# Minibinder variants against the flagellar assembly factor FliW

The target was FliW from Thermoanaerobacter pseudethanolicus.

Target sequence: MQINTKNFGIIEYNPDDVIYFEEGIPGFEDLHNFLIITDNREDMPFKWLQAIDNTDIAFVVIDPRVFKPNYTFEIDEELIQALQIEDINHLLIYVIVVIPDEIEKMTANLKAPIIINAKNNKGKQAILDNDEYLIKHPILEELKNAYSNA

Starting binder sequence: SRLRLSDEPIKIVVETKELPNGYIELTFTAGDKVVTVRIKRPKSKAILRLYKHLNSLEFMSKNGLLPDGTKYKFKSKEKGNVVIYDVYKYEKE

Co-folded model of the target and the binder:
Amino acid sequence: MQINTKNFGIIEYNPDDVIYFEEGIPGFEDLHNFLIITDNREDMPFKWLQAIDNTDIAFVVIDPRVFKPNYTFEIDEELIQALQIEDINHLLIYVIVVIPDEIEKMTANLKAPIIINAKNNKGKQAILDNDEYLIKHPILEELKNAYSNA
Amino acid sequence: SRLRLSDEPIKIVVETKELPNGYIELTFTAGDKVVTVRIKRPKSKAILRLYKHLNSLEFMSKNGLLPDGTKYKFKSKEKGNVVIYDVYKYEKE
């Protein structure tokens, strides 16, 4: 199947790779069908969460443990039921990245991870109850914390 | 308003030196400005590249090479233990 995306032109995808967000994503509740696209051009750890239902909409995402190895959260009963979780090893964890004009000031939404069950391709954006995790959490500071003179 | 890329980039050179016990030394150079940091080697090449990328821009900003709020385009070449970043500013026509 093919879609014409704003950022990648025409891409081909297998319908079995479509990720279903029953509730959409906050602010985009009418968008339910998404793809994960790896940008191979720069060998960077970013991926794109591309909407199929509106091909102009895509989010830059990253596994938060890339820059914050101790990132963790509880998987509650609501999340288990929504994603039909049978094994936590099937979960993919992403956070949305916002890249401003001053690129070094990029942030990740650590308060609201995107959680995908890779066994059934169901996805949900959860809201965490941890005051240390910010909606605009600085990535560069976390990289420094993770790797500088430990 | 209309913007164009500057004709001459600002260059940052990042040199990586291997150290004992899984550490690396990164030296950032832009003109006569130099800073050296020592870090644990990140687990992946992609993480290390992100680290160099973001620290290069912060290094330039802290040294007055990039004013706050400036839009720029970032290009890189990597050869061996050296990465060269060319930073083009967007300018008003």
């Amino acid at each position: 199947m093919q879609i014409n995306t704003k950022n990648f032109g025409i891409i081909e995808y297998n319908p079995d790779d479509v990720i279903y967000f029953e509730e959409g994503i906050p602010g985009f509740e009418d968008l339910h069908n998404f793809l994960i696209i790896t940008d191979n051009r720069e060998d960077m750890p970013f991926k794109w969460l591309q909407a199929i239902d509106n091909t102009d909409i895509a989010f830059v995402v990253i596994d938060p443990r890339v820059f914050k190895p101790n990132y963790t959260f509880e998987i509650d009963e609501e999340l288990i039921q929504a994603l039909q979780i049978e094994d936590i090893n099937h979960l993919l964890i992403y956070v949305i990245v916002v890249i401003p004009d001053e690129i070094e000031k990029m942030t990740a939404n650590l308060k609201a991870p995107i959680i995908i069950n890779a066994k059934n391709n169901k996805g949900k954006q959860a809201i965490l109850d941890n005051d240390e995790y910010l909606i605009k959490h600085p990535i560069l500071e976390e990289l420094k914390n993770a790797y500088s003179n430990a | 308003s209309r913007l164009r890329l500057s004709d001459e980039p600002i260059k940052i050179v990042v040199e990586t030196k291997e150290l004992p016990n899984g550490y690396i030394e990164l030296t950032f150079t832009a003109g006569d400005k130099v800073v050296t940091v020592r870090i644990k080697r990140p687990k992946s090449k992609a993480i290390l590249r992100l680290y160099k990328h973001l620290n290069s821009l912060e290094f330039m900003s802290k040294n007055g090479l990039l004013p706050d709020g400036t839009k720029y385009k970032f290009k890189s070449k990597e050869k061996g233990n050296v990465v060269i970043y060319d930073v083009y500013k967007y300018e008003k026509e």

All structures and binding changes were predicted for each variant, not measured.

## The binder's helix and the loop that follows it

In trial 1, I47P rendered the binder less sticky in the prediction than the starting design, which served as the first reference. Binder Ile47, early in the helix, had rested against target Val66 and Tyr147. With proline there, the binder could not be placed reliably, so contacts could not explain the loss.

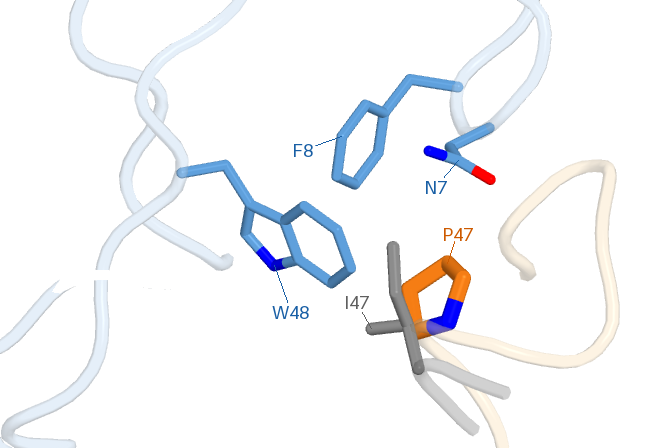
I47P near target Asn7, Phe8 and Trp48 (blue), with the old binder overlaid on the new pose, the old side chain in gray and the new in orange. Only one of the repeated predictions is pictured each time, with dashes for its possible hydrogen bonds; some don't hold up in repeat predictions, and the text doesn't count them.

Trial 2 assessed G69N, and the verdict was a predicted loss. The backbone of binder Gly69 had hydrogen-bonded to target Glu102, whereas the variant had no dependable pose. This loop may need a backbone shape that glycine adopts more easily.

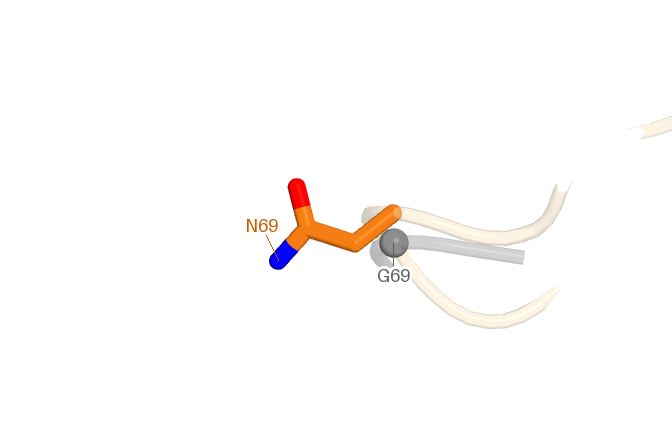
G69N, with the old binder overlaid on the new pose and no target residue close enough to draw.

With D68K introduced in trial 3, predicted affinity fell sharply. Binder Asp68 lay near the similarly charged target Glu102, so lysine might have turned repulsion into attraction. Instead the binder's placement became uncertain, a result that the charge pairing did not explain.

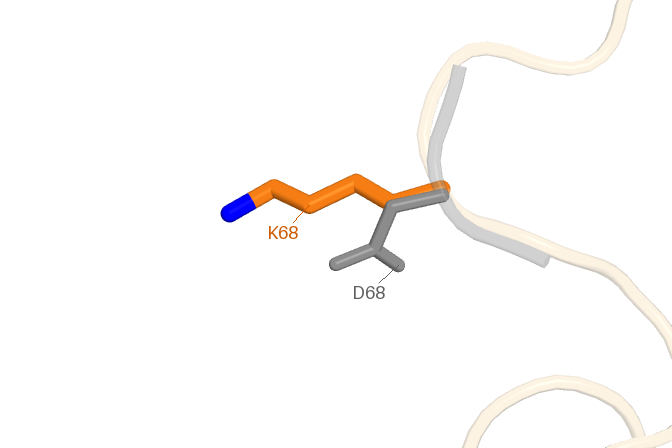
D68K, with the old binder superposed on the new pose and no target residue within drawing range.

In trial 4, the N55Y variant was predicted to form a tighter complex than the reference. Binder Asn55, on the helix, had only grazed target Leu140 and Lys144, while tyrosine lay against Lys144. Its ring plausibly covered the nonpolar stem of the lysine, outweighing a lost contact between binder Tyr72 and target Glu102. This variant became the reference.

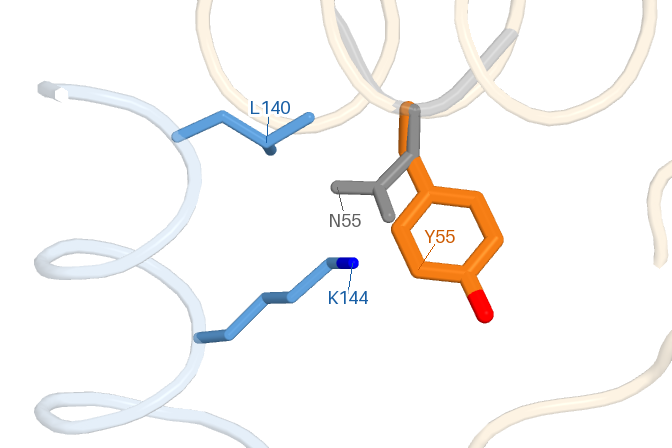
N55Y beside target Leu140 and Lys144.

Relative to that reference, L50M in trial 5 was expected to bind worse. Binder Leu50 had sat among target Met44, Pro45, Phe46 and Leu143, and methionine exchanged the Met44 contact for Ile62. Binder Tyr23 and Arg38 gained hydrogen bonds to target Asn149, but binder Tyr51 lost its bond to target Ser148. Branched leucine may fit this hydrophobic patch better than a longer, more flexible chain.

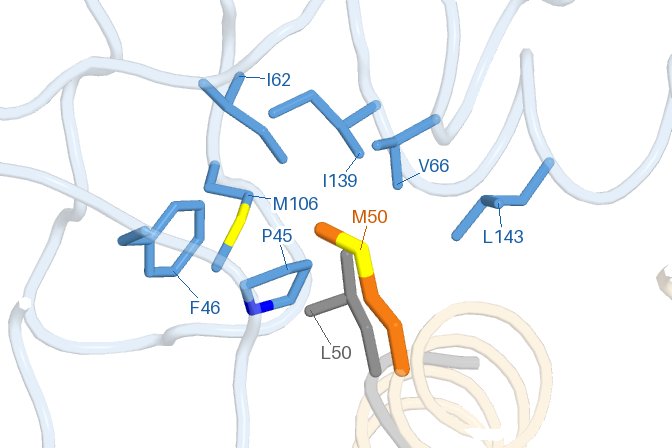
L50M among target Pro45, Phe46, Ile62, Val66, Met106, Ile139 and Leu143.

In trial 6, I47P, now on the Tyr55 background, made the modelled binder stickier toward the target. Proline kept isoleucine's contacts with target Val66 and Tyr147, while binder Ala46 gained target Val66 and binder Tyr51 gained target Lys144. Binder Leu50 lost target Pro45, and binder Gly69 lost its bond to target Glu102. Proline is often tolerated near the start of a helix, but the contrast with trial 1 suggested that its benefit here depended on Tyr55. The reference now carried N55Y and I47P.

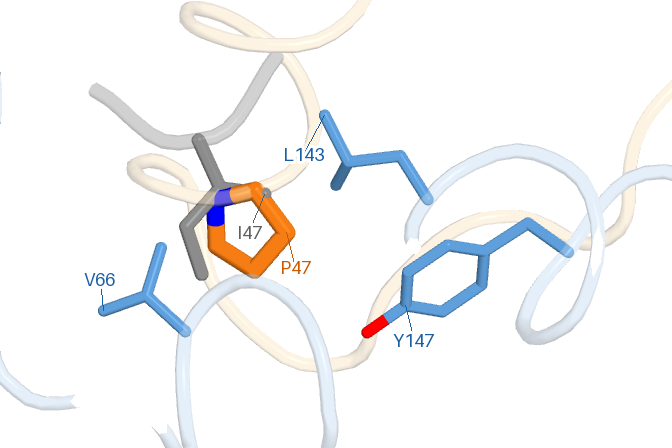
I47P beside target Val66, Leu143 and Tyr147.

Trial 7 assessed D68K on the new reference, and the verdict was a large predicted loss. Replacing the binder aspartate near target Glu102 again left no trustworthy pose. Asp68 may support its own loop, although the contacts did not establish this.

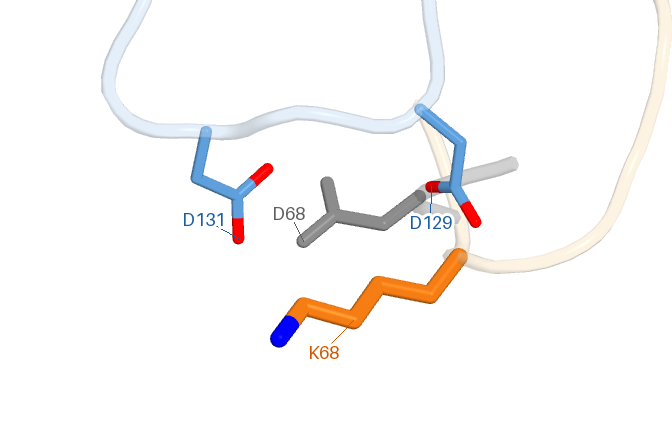
D68K near target Asp129 and Asp131, with the old binder overlaid on the new pose.

## The start of the helix and the loop before it

With P47V introduced in trial 8, computed affinity held about steady. Valine met target Val66 and Tyr147 just as proline had, while neighbouring binder Ala46 traded target Val66 for Met44. A compact nonpolar side chain appeared sufficient, without any strict need for the proline ring. The reference kept Pro47.

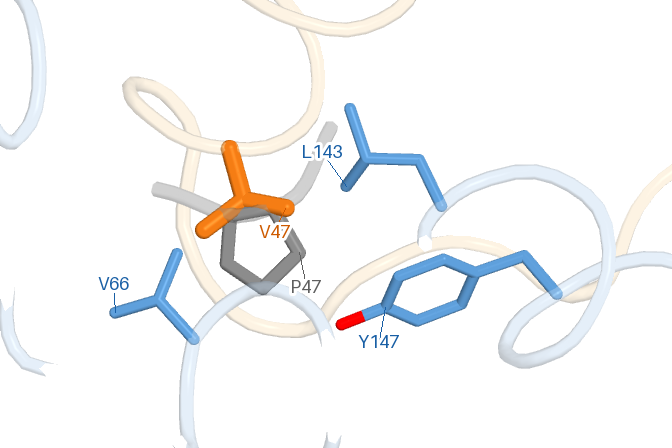
P47V beside target Val66, Leu143 and Tyr147.

In trial 9, the P47Y complex was predicted to be less tight than the reference. Tyrosine kept target Tyr147 but left Val66, reaching Ala146 and Leu143 and hydrogen-bonding to the Leu143 backbone. Binder Ile39 lost its contacts with target Tyr147 and Ser148. The large ring probably disturbed the fit of the nearby binder strand, despite new contacts from binder Lys40.

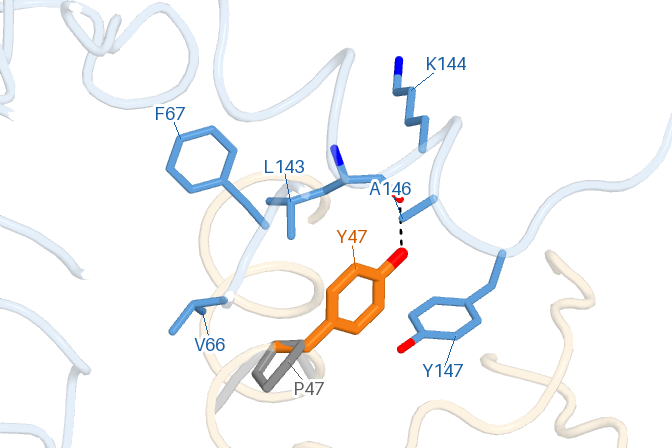
P47Y among target Val66, Phe67, Leu143, Lys144, Ala146 and Tyr147.

Compared with the reference, A46L in trial 10 was expected to bind far worse. The methyl group of binder Ala46 had nestled against target Pro45 and Val66, and the leucine variant could not be positioned with confidence. There was probably too little room for a larger side chain.

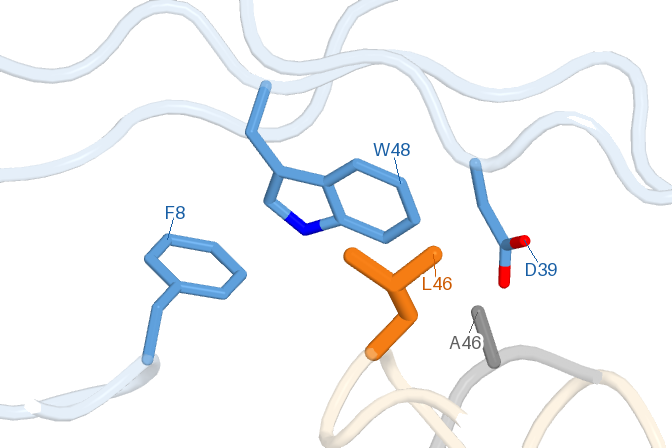
A46L near target Phe8, Asp39 and Trp48, with the old binder overlaid on the new pose.

In trial 11, P42I left the binder far less sticky in the prediction. Binder Pro42, in the loop leading into the helix, had leaned on target Tyr147, and no reliable arrangement emerged with isoleucine. Proline both sits well against aromatic rings and restrains the backbone, and either property may have mattered.

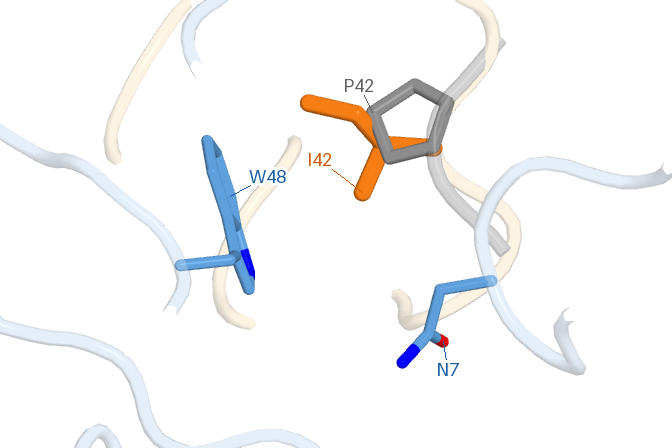
P42I near target Asn7 and Trp48, with the old binder superposed on the new pose.

## Along the binding face of the helix

Trial 12 assessed L54I, and the computed verdict was a loss. Binder Leu54 had contacted target Met106, Ile139 and Leu140, whereas isoleucine met Met44, Phe46 and Met106 in a different pose. The two residues are equal in size, so shape was the likely cause: isoleucine branches closer to the backbone.

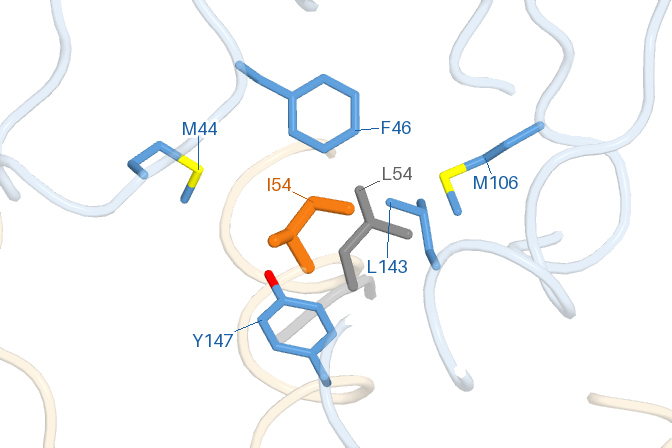
L54I near target Met44, Phe46, Met106, Leu143 and Tyr147, with the old binder overlaid on the new pose.

With P47F introduced in trial 13, predicted affinity fell steeply. Phenylalanine retained target Val66 and Tyr147 and added Phe67, Leu143 and Ala146. However, binder Ile39 parted from target Ser148, and binder Tyr51 from target Lys144. Accommodating the ring seemed to cost more elsewhere than it gained locally.

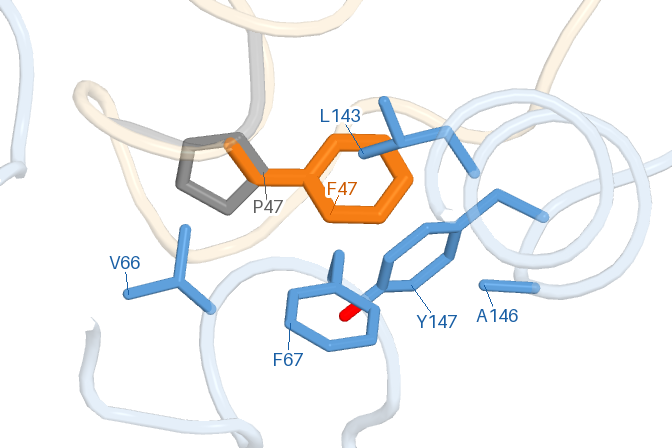
P47F among target Val66, Phe67, Leu143, Ala146 and Tyr147.

In trial 14, the P47L complex was modelled as much less tight than the reference. Leucine added target Leu143 to proline's contacts, but binder Ala46 lost target Val66 and binder Tyr51 lost target Lys144, undoing the contacts gained in trial 6. Like the aromatic replacements, leucine may have projected too far toward Leu143. Size alone did not set the order, since tyrosine did less harm, perhaps because of its hydrogen bond.

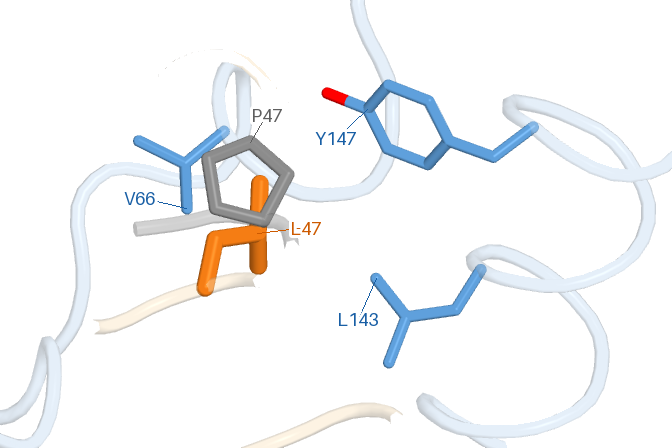
P47L beside target Val66, Leu143 and Tyr147.

Relative to the reference, L50M in trial 15 was predicted to bind far worse. Binder Leu50 had touched target Met44, Phe46 and Leu143, but the pose changed and methionine lay against Trp48, Val60 and Ile99. Losses on both backgrounds suggested that leucine's shape helped to seat the helix.

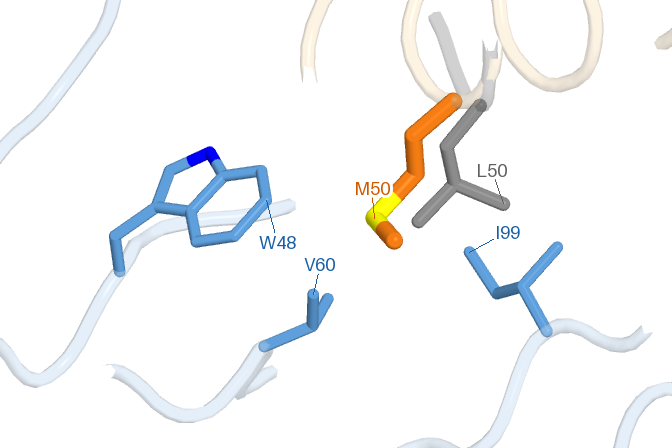
L50M near target Trp48, Val60 and Ile99, with the old binder overlaid on the new pose.

In trial 16, A46V rendered the modelled binder much less sticky. The fit of binder Ala46 against target Pro45 and Val66 gave way to an uncertain pose. Together with A46L, this implied that even modest added bulk was poorly tolerated, and valine's weaker preference for helices may have contributed.

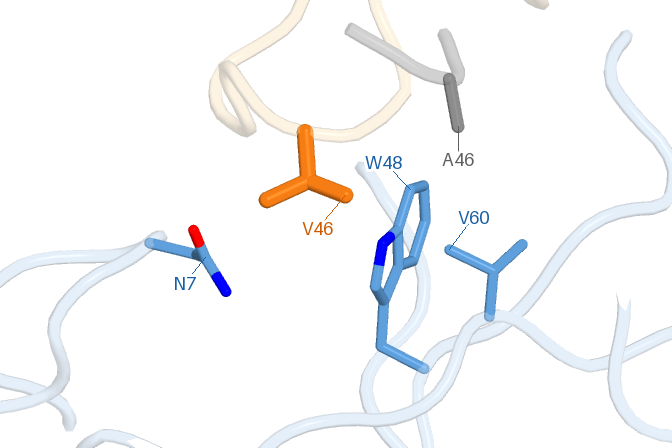
A46V near target Asn7, Trp48 and Val60, with the old binder superposed on the new pose.

Trial 17 assessed S61D, and the verdict was a large computed loss. Binder Ser61 had just brushed target Glu104, while aspartate hydrogen-bonded to target Ser148 in an altered pose. A negative charge beside Glu104 may have made the original arrangement unfavorable.

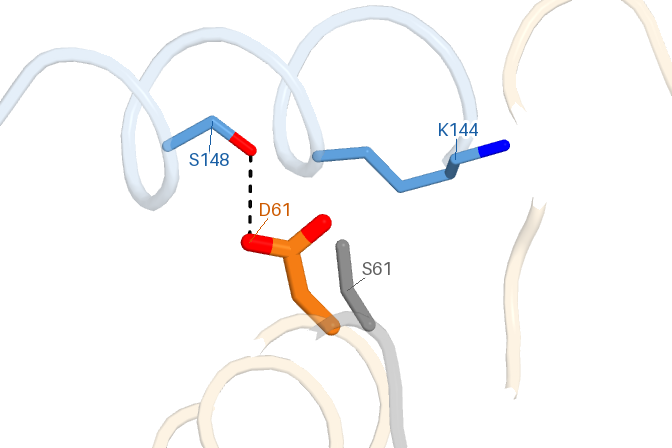
S61D near target Lys144 and Ser148, with the old binder overlaid on the new pose.

With H53F introduced in trial 18, predicted affinity rose. Binder His53 had contacted target Met44, and phenylalanine kept that contact while also reaching Ile103. Binder Phe74 gained target Glu42, and binder Leu50 lost Met44. A nonpolar ring probably suited the space between these hydrophobic target residues better than polar histidine. The edit was kept.

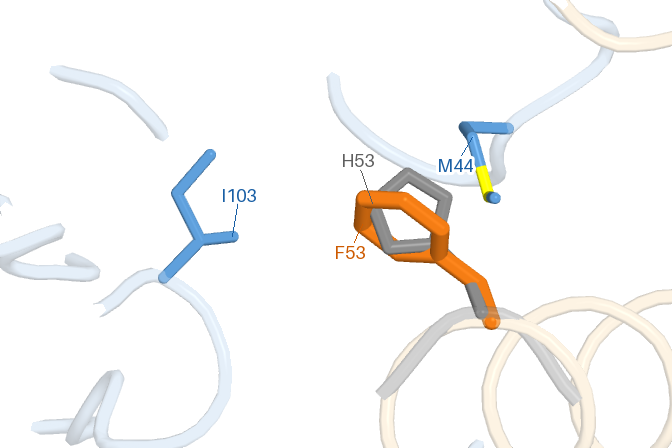
H53F beside target Met44 and Ile103.

## The whole interface

The best design carried I47P, H53F and N55Y. Its interface was modelled with confidence, and it was predicted to bind far better than the starting design.

Final binder sequence: SRLRLSDEPIKIVVETKELPNGYIELTFTAGDKVVTVRIKRPKSKAPLRLYKFLYSLEFMSKNGLLPDGTKYKFKSKEKGNVVIYDVYKYEKE

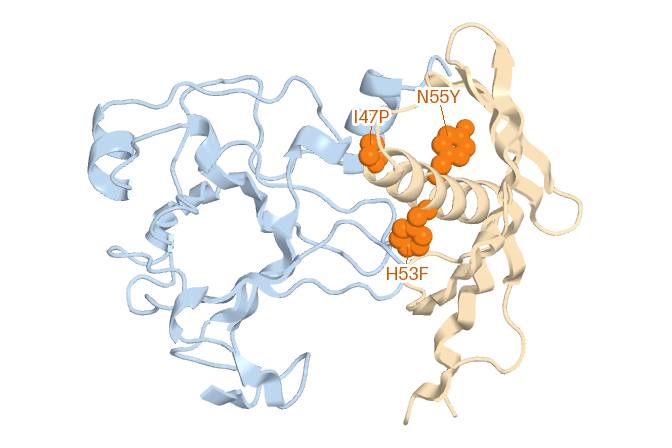
The final complex, with the target in pale blue, the binder in pale orange and the side chains that differ from the start as orange spheres.

The predictions favored a binder helix with a closely fitted hydrophobic face. At its centre, binder Leu50 met target Phe46 and Leu143, and binder Leu54 met target Ile103, Met106, Ile139 and Leu140. Aromatic residues were preferred alongside them, with binder Phe53 spanning target Met44 and Ile103, and binder Tyr55 against target Lys144. Near target Val66, compact side chains fared best: alanine at binder position 46 and, with Tyr55 present, proline or valine at 47. Binder Pro42 was favored against target Tyr147.

Polar contacts surrounded this face, although no edit tested them directly. They included salt bridges from binder Arg49 and Glu58 to target Asp43 and Lys144, respectively, and hydrogen bonds from binder Lys40, Tyr51 and Tyr72 to target Tyr147, Ser148 and Glu104, in that order.

The predictions disfavored extra bulk at binder position 46, leucine or aromatic rings at 47, isoleucine at 42 and even the conservative edits L50M and L54I. They also argued against aspartate at binder position 61, near target Glu104, and against lysine at 68 or asparagine at 69 in the loop that follows the helix.